Student: The target is a PX domain-containing protein from Aphanomyces.

Target sequence: MTTTTLKRLAVARQTSFSDLSCTIQGTSIRRSRRSFVPFSSTHVVFLLKVTMPSRRSWQLQCTLRDVVQLHRHLAQSTDDAAFIASLAALQCPKRPLFRQTNALVVKSMCCELDHYLTNLLKVCQTFAVSSTVPSAMAVEATMRTFFDPSAAAKPKPAATKS

Starting minibinder: MFSKFLTEILDFLEKIVKESKDENLDDSEILEKLKEALEKDGYDLEAIEISDDDDDNDKFGLQIKVIFFDEEDDDYEETYFFFDKEQ

Tutor: The structures and binding effects here are all computed estimates, which only experiments could confirm.

Student: What does S3N do to the starting binder?

Tutor: It makes no real difference in silico, so the start remains the running best. Serine in this loop grazes target Q61, and asparagine rests against it more fully, to no evident benefit.

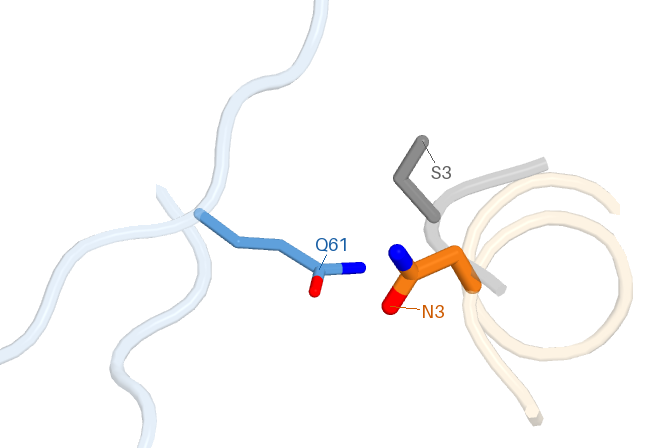
S3N beside target Q61, with the old side chain gray, the new one orange and target residues blue. These views use one predicted model apiece and draw its polar contacts as dashes; the text counts only contacts that most of the models share.

Student: What about E14Y+F60M+Y76L?

Tutor: The calculation disfavors it. Binder helix position 14 loses its hydrogen bond to target Q25, loop position 60 loses target I24, K107 and D114, and strand position 76 keeps only its backbone pairing with target R31. No single mutation can be blamed.

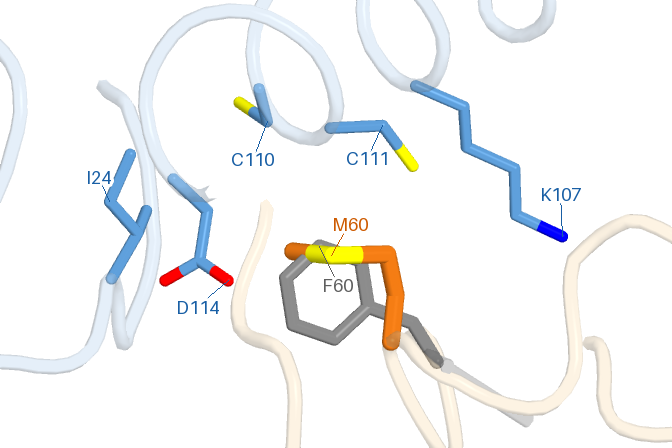
F60M among target I24, K107, C110, C111 and D114.

Student: And S3F?

Tutor: It comes out level and is not kept. The ring reaches beyond target Q61 to S28, H43 and V45, but binder D53 loses its salt bridge to target K107, perhaps offsetting the gain.

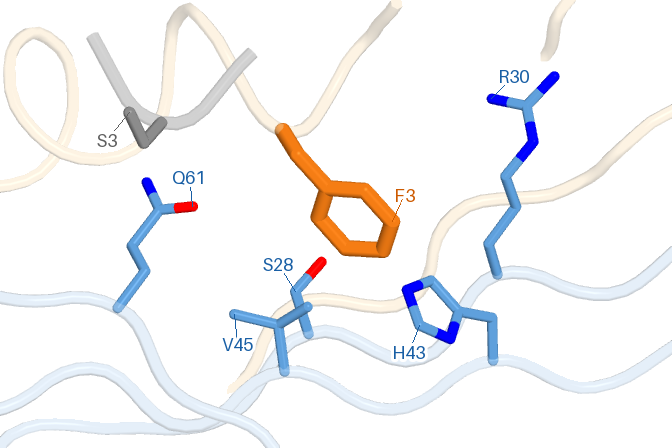
S3F with target S28, H43, V45 and Q61.

Student: How does F60E fare?

Tutor: The calculation is indifferent, so F60 stays. Phenylalanine lies against target I24, C111 and D114, whereas glutamate finds no lasting partner. The contacts don't explain why that loss is tolerated.

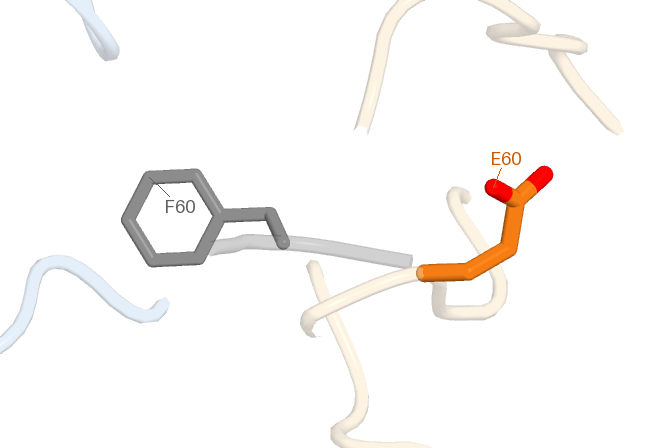
F60E, with no target residue near enough to draw.

Student: What happens with F2Y?

Tutor: It outperforms the start in silico and becomes the running best. Phenylalanine in this loop has no stable contact, while tyrosine leans on target Q61. Its hydroxyl may make the ring a better neighbor for that polar residue.

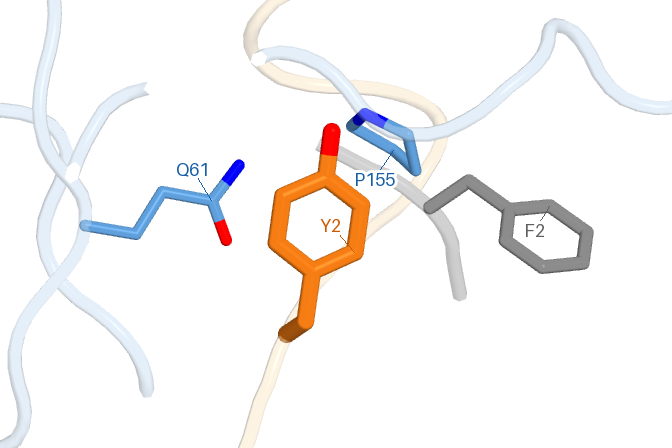
F2Y with target Q61 and P155.

Student: With Y2 carried forward, what does D75F do?

Tutor: It is strongly disfavored. Aspartate on the binder's third strand forms a salt bridge with target R30, which phenylalanine cannot do. A backbone hydrogen bond to target R33 appears and the binder shifts, suggesting that the charge helps position this strand.

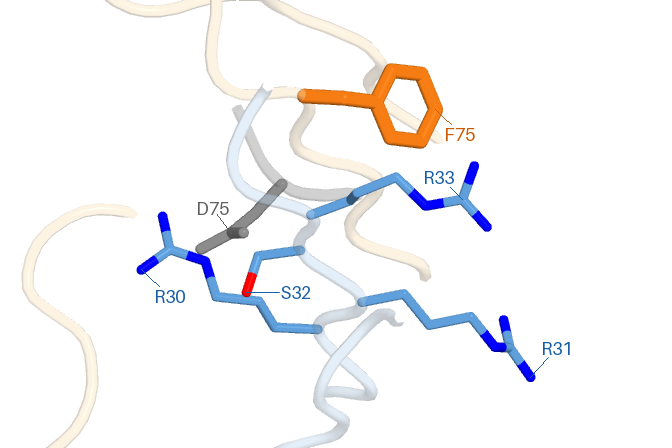
D75F beside target R30, R31, S32 and R33.

Student: And S3T?

Tutor: It underperforms the running best. Both residues hydrogen-bond through the backbone to target Q61, but binder Y2 moves from there to target R30. Threonine's branching may disturb the loop.

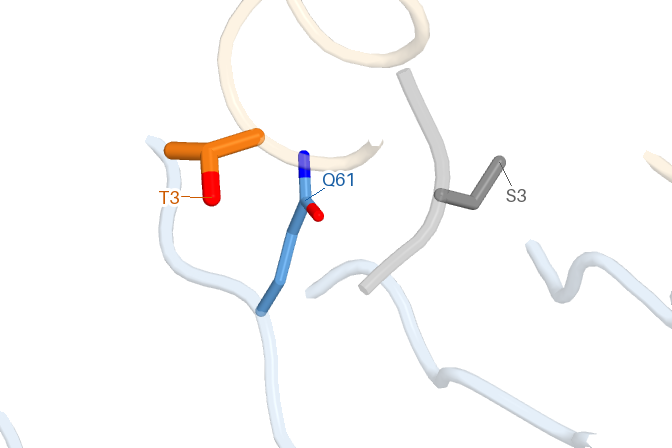
S3T next to target Q61.

Student: What comes of Y2R+K59Y+F82E?

Tutor: The calculation heavily disfavors it and cannot place the binder reliably. Beforehand, binder Y2 touches target Q61, binder K59 pairs with target D114, and binder F82 covers target G26, K107 and C110. Losing a salt bridge or putting charge in a packed site could each hurt, but this step cannot separate the mutations.

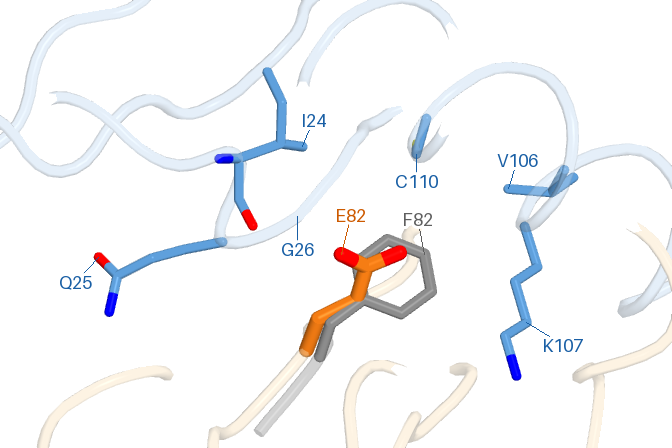
F82E overlaid on the earlier pose, near target Q25, G26, K107 and C110.

Student: How about F60H?

Tutor: It underperforms in silico. Histidine gives up phenylalanine's contacts with target I24, K107, C111 and D114, and binder K59 loses its salt bridge. Yet F60E also loses this patch without penalty in the starting design, so that loss alone is not an explanation.

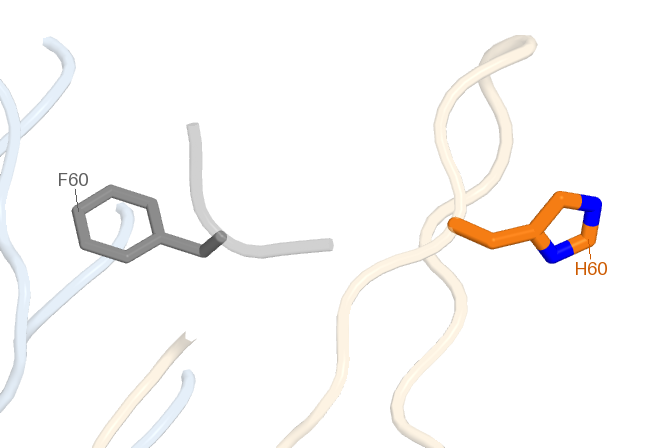
F60H, with no target residue within drawing range.

Student: What does E77L bring?

Tutor: It is favored by the calculation and joins Y2 in the running best. On the third strand, glutamate's hydrogen bond to target S28 and salt bridge to R30 give way to leucine resting against that arginine, whose hydrocarbon stem may suit it. Binder helix residues D11 and E14 also gain polar contacts with target Q59 and K49, respectively.

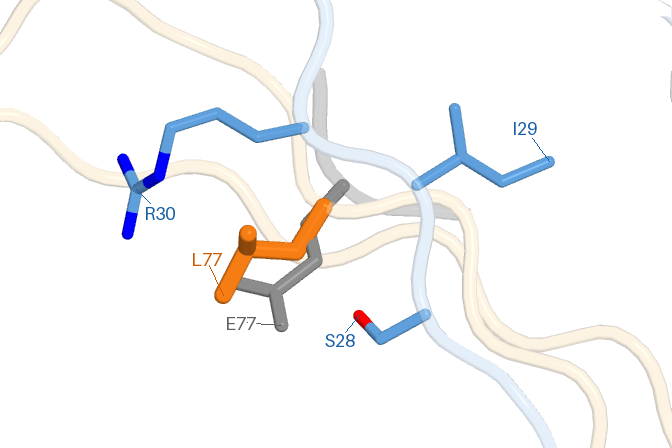
E77L beside target S28, I29 and R30.

Student: On that background, what about F82L?

Tutor: It is disfavored. Leucine preserves the backbone pairing with target Q25 and still touches G26 and C110, but no longer reaches I24. The larger ring probably fills this site better.

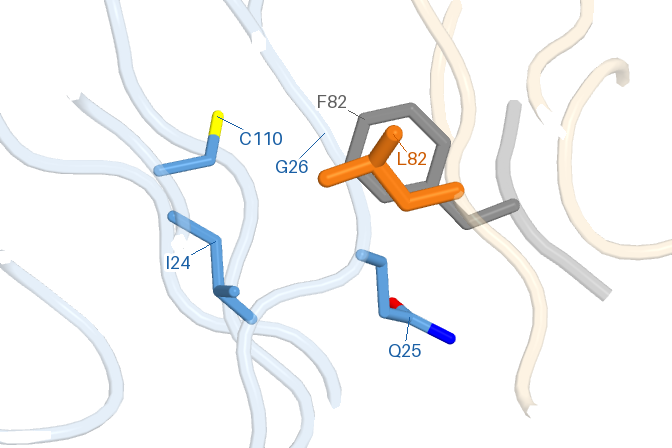
F82L with target I24, Q25, G26 and C110.

Student: And E78L?

Tutor: That underperforms by a wide margin. The strand still pairs with target I29, but the salt bridge to target R31 is traded for nonpolar contact with I29 and T101. Charge appears to matter here more than at neighboring binder position 77.

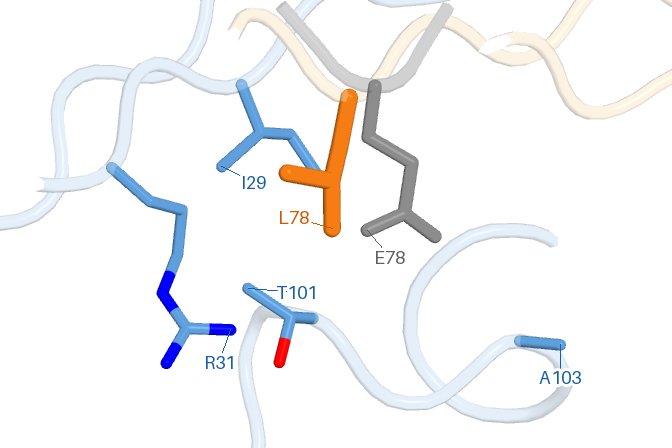
E78L among target I29, R31, T101 and A103.

Student: What is the effect of M1Q?

Tutor: The calculation disfavors it. The binder's terminal methionine brushes target H43, V45 and Q61, while glutamine makes no persistent contact. Such light contacts explain little, though binder D53 also loses its salt bridge to target K107.

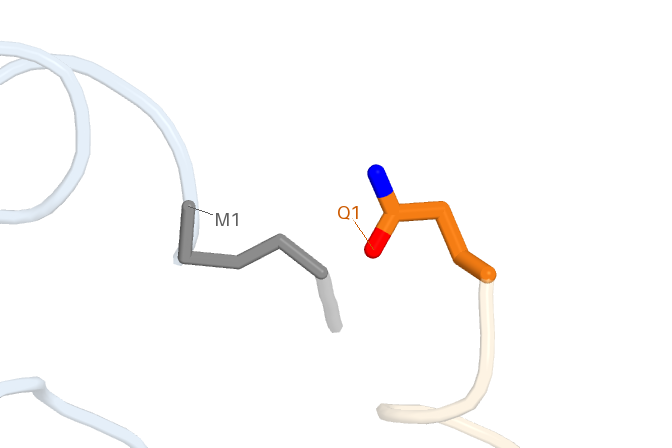
M1Q, with no target residue close enough to show.

Student: How does M1Q+Y2G+E78S do?

Tutor: It underperforms the running best. Binder positions 1 and 2 only skim the target before and after. Serine at 78 retains the backbone pairing but loses the salt bridge to target R31, a plausible cost, although M1Q is also disfavored alone.

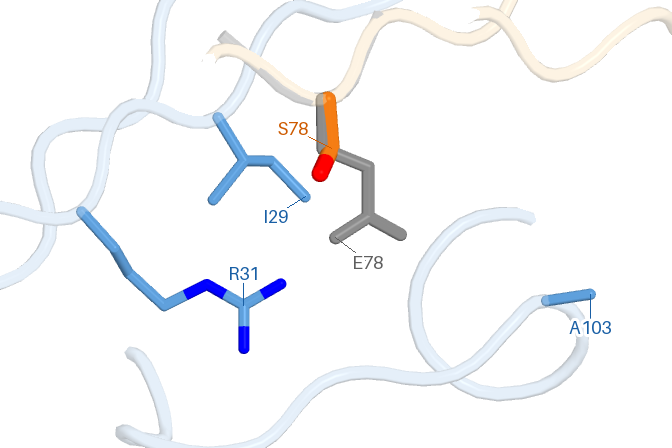
E78S near target I29, R31 and A103.

Student: And E14Y+D75Q+E78L?

Tutor: It is strongly disfavored in silico. The three binder acids lose their salt bridges to target K49, R30 and R31, respectively, and the binder moves. E78L is very costly by itself, so the others' share is unclear.

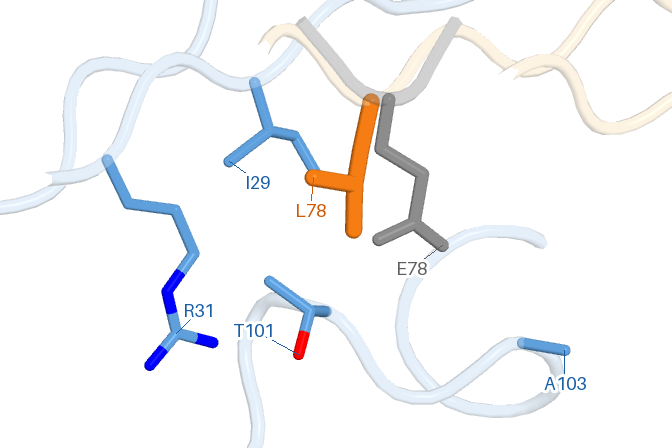
E78L within the triple mutant, with target I29, R31, T101 and A103.

Student: What about L10Y+F69Q+T79N?

Tutor: This step outperforms the running best in silico and replaces it. Tyrosine on the binder's helix lies against target Q25 and L47, where leucine meets Q25 and Q59. Loop position 69 lets go of target R33, which gains a salt bridge with binder E46, and strand residue N79 keeps threonine's hydrogen bond to target S28. The pose also shifts, and no mutation can be credited alone.

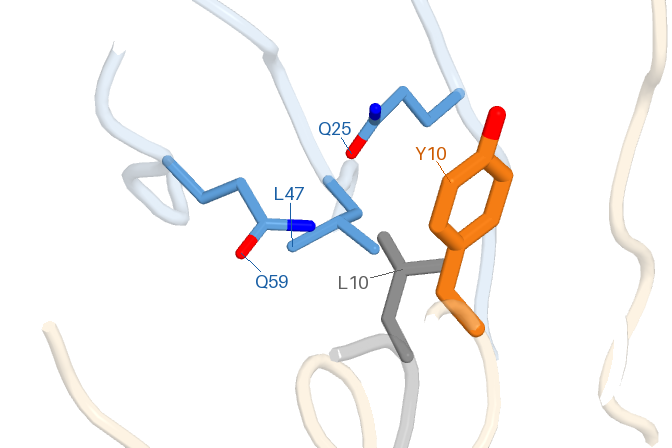
L10Y with target Q25, L47 and Q59.

Student: From there, what does L6M do?

Tutor: It roughly ties in the calculation, so L6 stays. Leucine on the helix touches target S28 and Q61. The longer methionine adds T27 and L47, but broader contact brings no evident advantage.

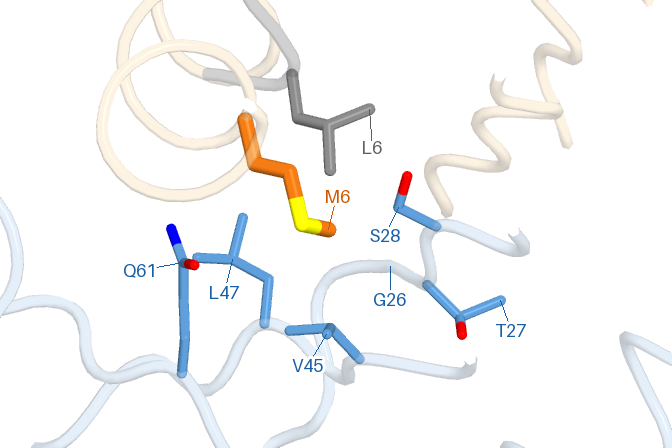
L6M among target T27, S28, L47 and Q61.

Student: Which design is best overall?

Tutor: The one carrying F2Y+L10Y+F69Q+E77L+T79N, which far outperforms the start in silico.

Final sequence: MYSKFLTEIYDFLEKIVKESKDENLDDSEILEKLKEALEKDGYDLEAIEISDDDDDNDKFGLQIKVIFQDEEDDDYLENYFFFDKEQ

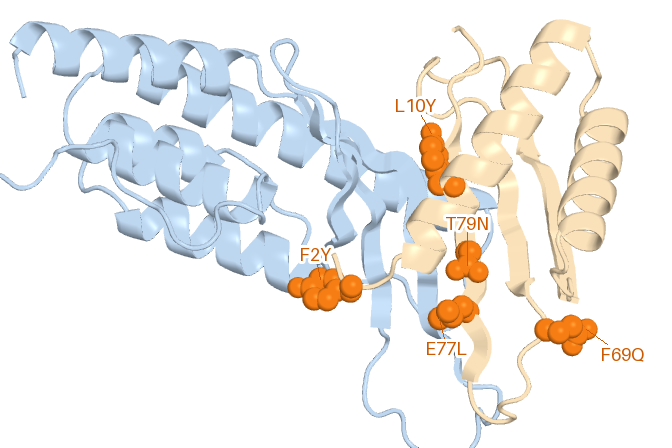
The final complex, with the target pale blue, the binder pale orange and side chains that differ from the start as orange spheres.

Student: So what does this target want from a binder?

Tutor: The predictions favor a strand whose backbone, at binder positions 76, 78, 80 and 82, pairs with target R31, I29, T27 and Q25. Along it they prefer acids at 75 and 78, near target R30 and R31, leucine over glutamate at 77, and phenylalanine over leucine at 82. Binder Y76 and Y80 add aromatic contact, though neither is varied alone.

Around that strand, the favored model has binder loop acids D53 and D56 facing target K107, and binder K59 facing target D114. Binder F60 is preferred to histidine, although glutamate is tolerated in the starting design. Methionine at 1 and tyrosine at 2 are favored, while Y10, Q69 and N79 are supported only as a group.

The predictions argue against hydrophobic replacements for the acids at 75 and 78, against shrinking F82, and against threonine at 3. Extra contact alone, as at binder positions 3 and 6, does not improve predicted binding.